The starting design was an antibody Fv directed at the Shiga toxin A subunit of Rouxiella aceris, or possibly one domain of it.

Target: MKIMMILFLTGISFNSLAVKNSPCAVVGSADIDLMHAMRYDWGTNDDQDIIKSKTKITLIDNQPVSKLLAEQMAKKAIENLDYDDFEGMKNAFMEYNPRNLIVRYSFVNKEGKENILIGSSIVNDEECSVTFNGYITVKREF

Starting design: VH: QVQLVESGGGLVKPGGSLRLSCAASGFKVVYHAMTWIRQAPGQGLEWVSYIIFFTNEAYYADSVKGRFTISRDNAKNSLFLQMNSLRVEDTAVYYCARGGDASDRQVWGQGTTVTVSS VL: DIQMTQSPSSLSASVGDRVTITCRASQSIYSLLNWYQQKPGKAPKLLIYAASNLASGVPSRFSGSGSGTDFTLTISSLQPEDFATYYCQQFYSYPSYTFGQGTRLEIK

Numbering is sequential along each chain; binder residues are marked VH or VL, and unmarked residues are the target's. All structures and binding outcomes are computer predictions, not measurements.

VH Tyr31 and VH Phe54 lay against a largely hydrophobic patch around Met89 and Ala92. CDR-H3 ran along the acidic loop bearing Glu126 and Glu127, while VL covered Pro23, Val27, Ile32 and Cys128.

## Trial 1: VH Thr55Gln

VH Thr55, in CDR-H2, only grazed Leu81. The predicted verdict on glutamine was neutral. The longer side chain also just brushed Leu81, suggesting a peripheral position.

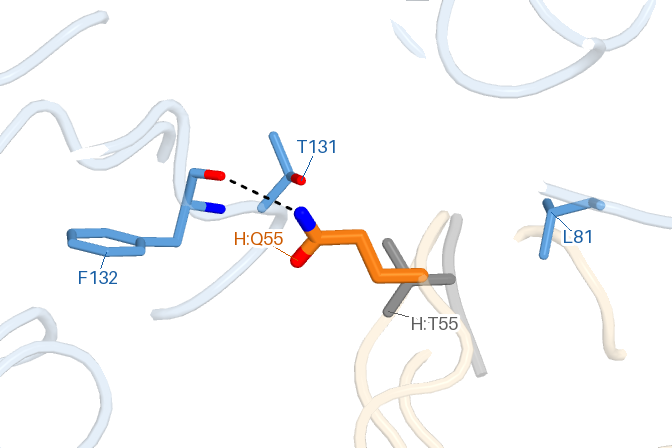
VH Thr55Gln near Leu81, Thr131 and Phe132, with the old side chain gray, the new orange and target residues blue. Only one of the repeated predictions is pictured each time, with dashes for its possible hydrogen bonds; only those that persist from model to model count as bonds in the text.

## Trial 2: VH Arg105Ser

VH Arg105, in CDR-H3, formed a salt bridge with Glu126. The serine variant was predicted to preserve affinity. Serine hydrogen-bonded to the same glutamate, so a neutral polar partner apparently sufficed.

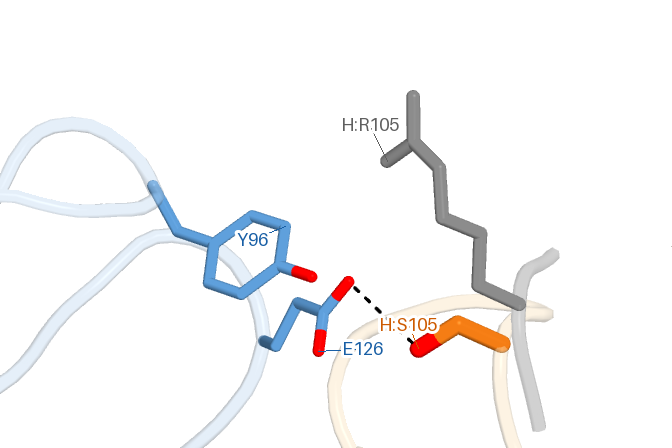
VH Arg105Ser with Tyr96 and Glu126.

## Trial 3: VL Leu32Val and VL Pro95Phe

VL Leu32 rested on Pro23 and Cys128, whereas VL Pro95 had no stable contact. The variant was modelled as a worse binder than the running best. Valine lost those contacts, and phenylalanine reached Asp31, Ile32, Met35 and Lys52. CDR-H3 lost backbone hydrogen bonds to Glu126 and Glu127, so the new packing may have displaced the binder.

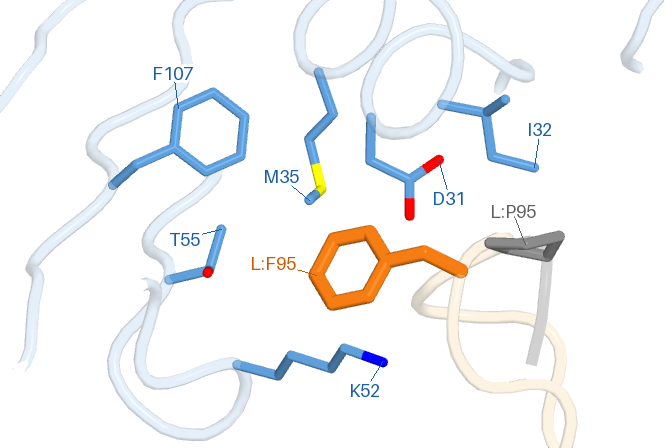
VL Pro95Phe near Asp31, Ile32, Met35 and Lys52, with the old binder laid onto the new pose.

## Trial 4: VH Tyr31Gly and VH Ala102Pro

VH Tyr31, in CDR-H1, hydrogen-bonded to Tyr83 and packed against it, Gly88, Met89 and Ala92. VH Ala102 touched Pro23 and paired backbones with Glu126. The variant was probably a far weaker binder than the running best, and no reliable pose emerged. Glycine removes the ring and proline lacks a backbone NH; either could have been responsible.

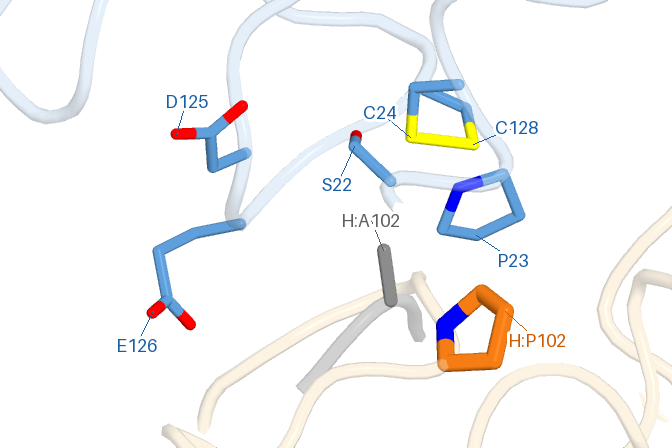
VH Ala102Pro near Pro23, Asp125, Glu126 and Cys128.

## Trial 5: VH Lys28Leu and VH Tyr31Thr

VH Lys28 skimmed Tyr83, beside the patch covered by VH Tyr31. Predicted binding deteriorated. Leucine remained marginal, and threonine retained only Ala92, making the missing aromatic ring the likelier cause.

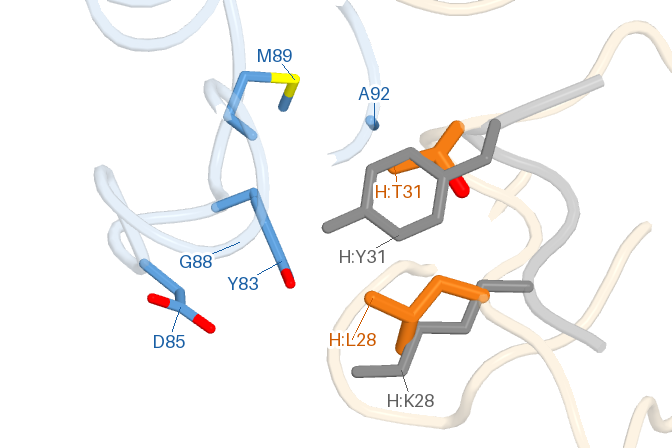
VH Tyr31Thr and VH Lys28Leu near Tyr83, Gly88, Met89 and Ala92.

## Trial 6: VL Tyr94Gln

VL Tyr94, in CDR-L3, contacted Ser29, Ile32, Asp33 and Ser129, with a hydrogen bond to Asp33. Glutamine brought essentially no change in computed engagement. It kept only Ser129, which suggested that the tyrosine's hydrogen bond was dispensable.

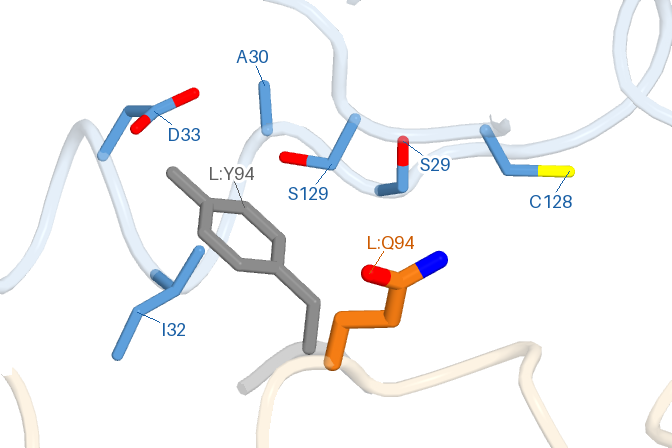
VL Tyr94Gln with Ser29, Ile32, Asp33 and Ser129.

## Trial 7: VH Tyr31Met and VH Ser103Thr

VH Tyr31 spanned Tyr83 and the Met89 helix, and VH Ser103 hydrogen-bonded to Glu126. The predicted verdict was unfavorable. Threonine preserved its bond, but methionine lost Met89, Ala92 and the hydrogen bond to Tyr83. A flexible hydrophobic chain seemed a poor substitute for tyrosine.

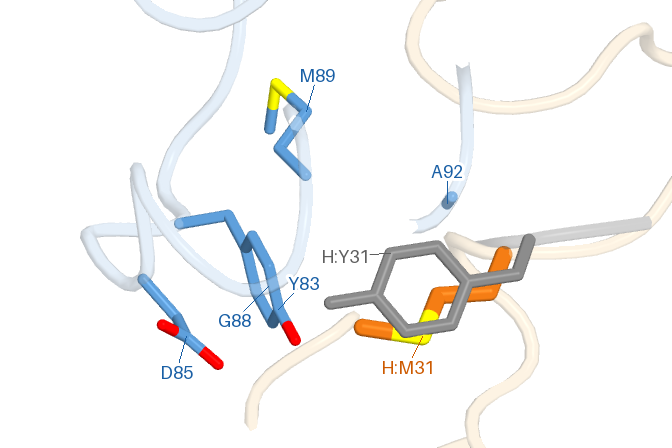
VH Tyr31Met with Tyr83, Gly88, Met89 and Ala92.

## Trial 8: VH Phe54Ile and VL Tyr92Lys

VH Phe54 sat among Met89, Ala92, Phe93 and Val130. VL Tyr92 touched Val27, and its backbone bonded to Ser29. Affinity was predicted to be preserved. Lysine made no lasting contact, while isoleucine packed against Leu81, Met89 and Phe93. Neighboring VH Phe53 picked up Ala92 and Phe93, perhaps compensating.

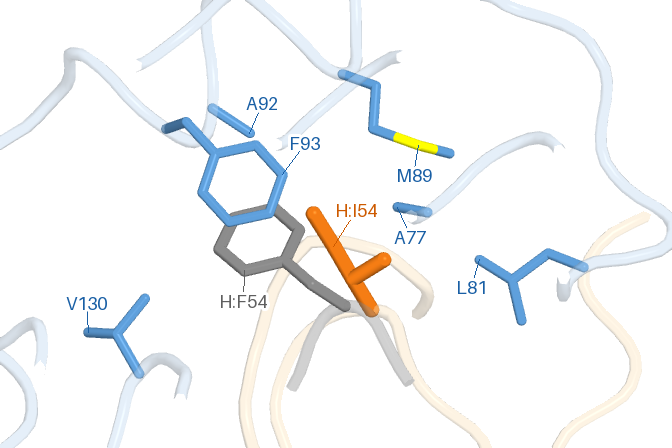
VH Phe54Ile with Leu81, Met89, Ala92, Phe93 and Val130.

## Trial 9: VL Tyr30Asp and VL Phe91Leu

VL Tyr30 lay on Val27, and VL Phe91 on Cys128. The variant was modelled as a far worse binder than the running best. With no trustworthy pose, contacts could not explain this, although replacing rings with smaller or charged groups might suit these nonpolar partners poorly.

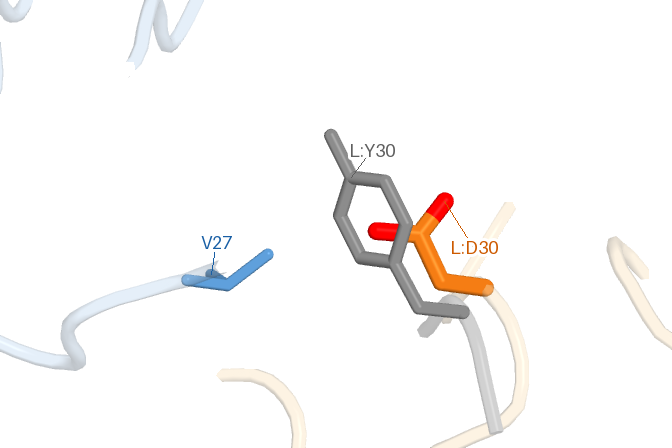
VL Tyr30Asp near Val27, with the variant laid onto the earlier design's pose.

## Trial 10: VH Ile52Phe

VH Ile52, in CDR-H2, had no stable target contact. The phenylalanine variant was probably the stronger binder and became the running best. Its ring reached Val130, plausibly filling space that isoleucine had left unused, while VL Tyr92 shifted from Val27 to Asp31 and Ile32.

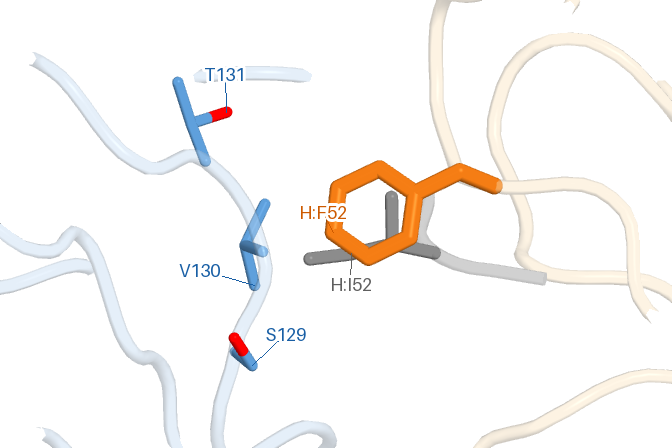
VH Ile52Phe with Ser129, Val130 and Thr131.

## Trial 11: VH Phe52Arg and VH Phe53Pro

Both phenylalanines touched Val130, and VH Phe53 also met Glu127. Predicted binding improved, and both mutations were carried forward. Arginine formed a salt bridge with Asp33 and a hydrogen bond to the Ser129 backbone, while proline kept Val130. A long cationic side chain plausibly suited this acidic surface, though its effect was not isolated.

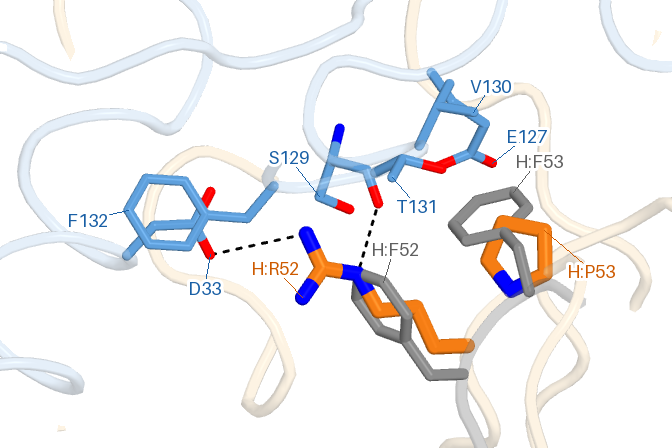
VH Phe52Arg and VH Phe53Pro with Asp33, Glu127, Ser129 and Val130.

## Trial 12: VH Phe54Trp and VL Tyr94Ser

VH Phe54 bridged the Met89 helix and Val130, while VL Tyr94 lay over Ile32 and Asp33. The computed outcome was a loss of engagement. Tryptophan held the helix but not Val130, and serine scarcely reached the target. Either a poorer fit of the larger ring or the shortened VL side chain could account for this.

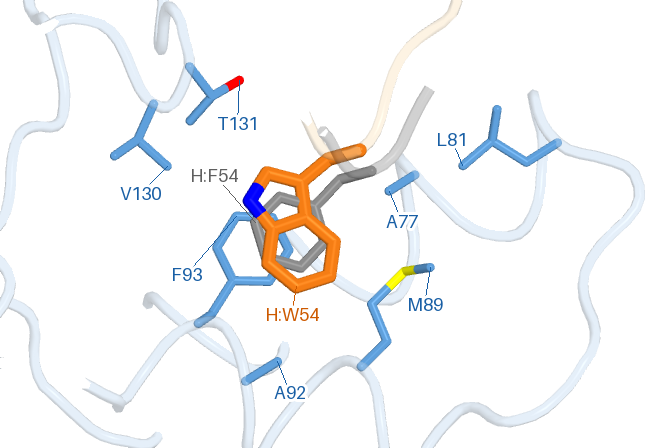
VH Phe54Trp with Met89, Ala92, Phe93 and Val130.

## Trial 13: VH Pro53Tyr

VH Pro53 rested on Val130. The predicted verdict on tyrosine was neutral. It kept Val130 and added Glu127. This tolerance suggested that arginine, more than proline, had supplied the gain in trial 11.

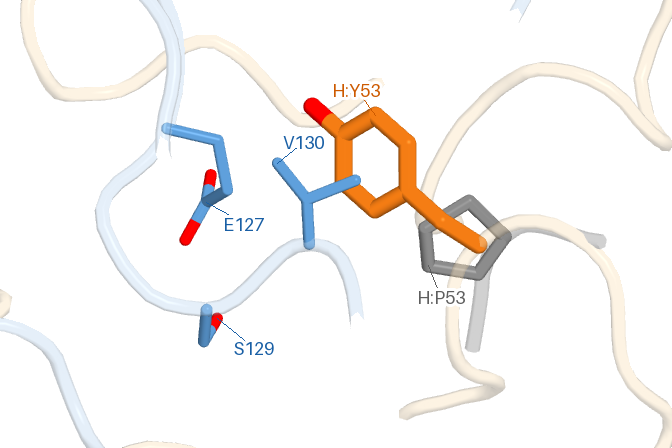
VH Pro53Tyr with Glu127, Ser129 and Val130.

## Trial 14: VH Phe54Val and VH Ser103Lys

VH Phe54 occupied the hydrophobic patch, and VH Ser103 lay against Glu126. The pair was predicted to lower affinity sharply. Valine touched Ala77, Met89 and Phe93 but lost Ala92 and Val130, and lysine moved to Asp125. CDR-H3 lost backbone bonds to Glu126 and Glu127, which a new salt bridge from VH Arg98 to Glu126 apparently could not offset.

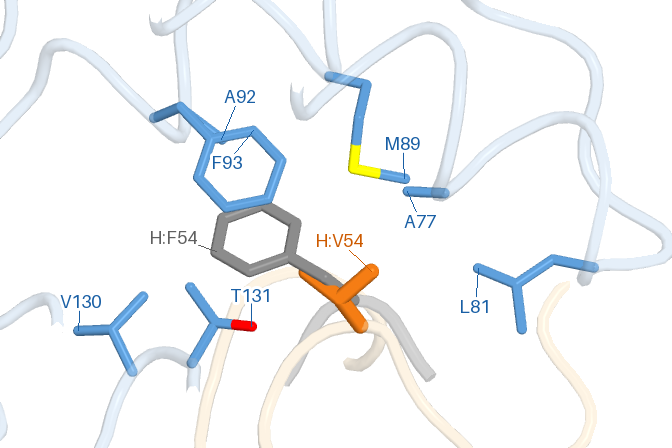
VH Phe54Val with Ala77, Met89, Ala92, Phe93 and Val130.

## Trial 15: VH Thr55Ser and VL Tyr94Phe

VH Thr55 grazed Leu81, and VL Tyr94 hydrogen-bonded to Asp33 while packing around Ile32. The variant was modelled as a better binder and replaced the running best. Serine stayed peripheral, and phenylalanine kept Ile32 and Ser129. VH Tyr59 gained contact with Ile32, and VH Tyr50 bonded to Glu127. With VH Arg52 already engaging Asp33, a nonpolar ring may have fitted better, although neither mutation was tested alone.

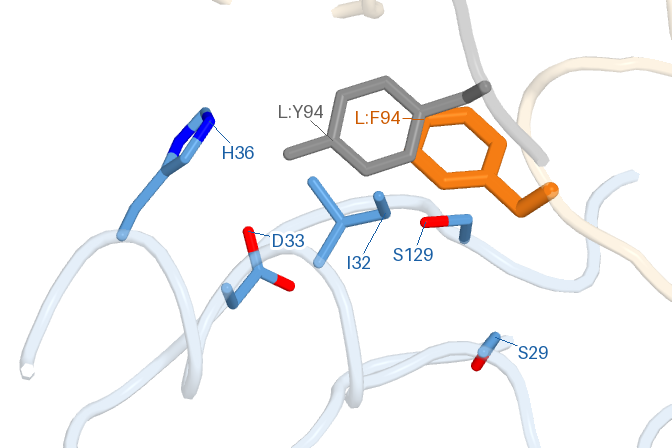
VL Tyr94Phe with Ser29, Ile32, Asp33 and Ser129.

## Trial 16: VH Asp101Ser and VH Ala102Leu

Both original residues paired backbones with Glu126, and VH Asp101 sat near the like-charged Glu127. The variant was probably as good a binder as the running best. Serine removed that charge and leucine packed from Asp125 to Cys128. The backbone pairing persisted and seemingly mattered more than these side chains.

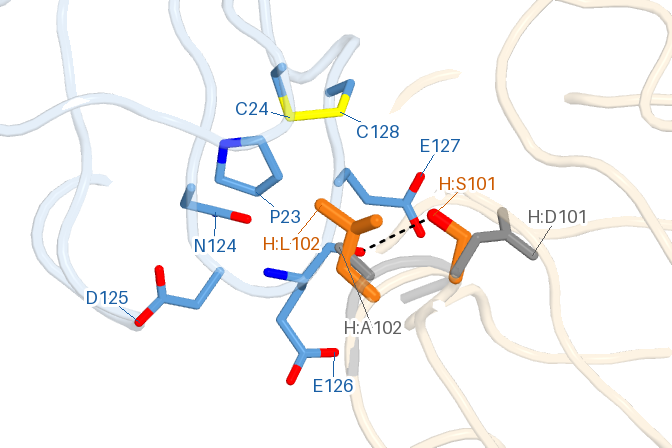
VH Asp101Ser and VH Ala102Leu with Asp125, Glu126, Glu127 and Cys128.

## Trial 17: VH Phe54Leu and VH Gly100Tyr

VH Phe54 reached Met89, Ala92, Phe93 and Val130, and the VH Gly100 backbone bonded to Glu127. Predicted binding deteriorated. Leucine lost Val130, tyrosine found no stable partner, and VH Asp101 lost its backbone pairing with Glu126. Added bulk may have distorted CDR-H3, though leucine could also have contributed.

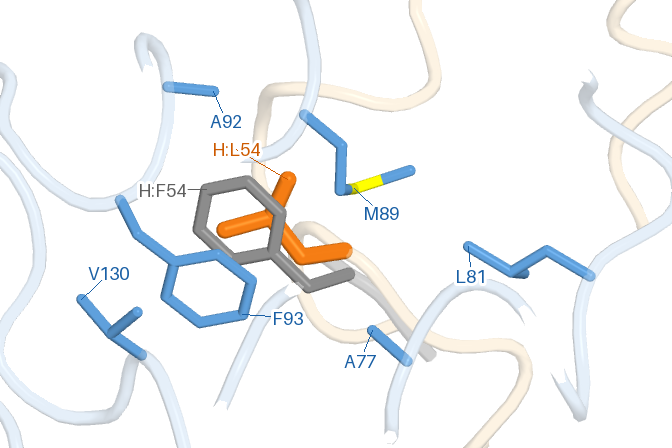
VH Phe54Leu with Met89, Ala92, Phe93 and Val130.

## What the predictions favor

The best design came from trial 15 and differed from the start by VH Ile52Arg, VH Phe53Pro, VH Thr55Ser and VL Tyr94Phe. Its interface was confidently modelled, and its predicted binding was far better than the starting design's.

Final design: VH: QVQLVESGGGLVKPGGSLRLSCAASGFKVVYHAMTWIRQAPGQGLEWVSYIRPFSNEAYYADSVKGRFTISRDNAKNSLFLQMNSLRVEDTAVYYCARGGDASDRQVWGQGTTVTVSS VL: DIQMTQSPSSLSASVGDRVTITCRASQSIYSLLNWYQQKPGKAPKLLIYAASNLASGVPSRFSGSGSGTDFTLTISSLQPEDFATYYCQQFYSFPSYTFGQGTRLEIK

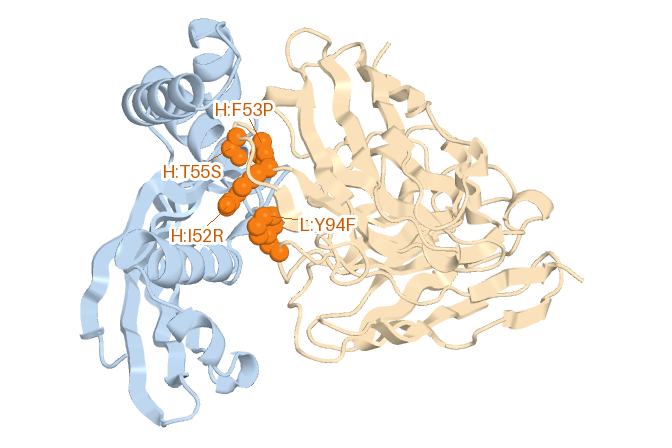
The final complex, with the target pale blue, the binder pale orange and side chains differing from the start as orange spheres.

The predictions favored tyrosine at VH 31 and phenylalanine at VH 54 for the patch formed by Tyr83, Met89, Ala92, Phe93 and Val130. Every variant lacking VH Tyr31 fared worse, and among replacements of VH Phe54 only the isoleucine variant held level, although all carried a second mutation. The models also favored arginine at VH 52 facing Asp33 and Ser129, phenylalanine at VL 94 against Ile32, and a CDR-H3 backbone paired with Glu126 and Glu127. VH 53, 55 and 105 tolerated the alternatives tried.

On the evidence of paired mutations, the changes to avoid were bulk at VH 100 or VL 95, proline at VH 102, lysine at VH 103, and shrinking the side chains at VL 30, 32 and 91 that covered Pro23, Val26, Val27 and Cys128.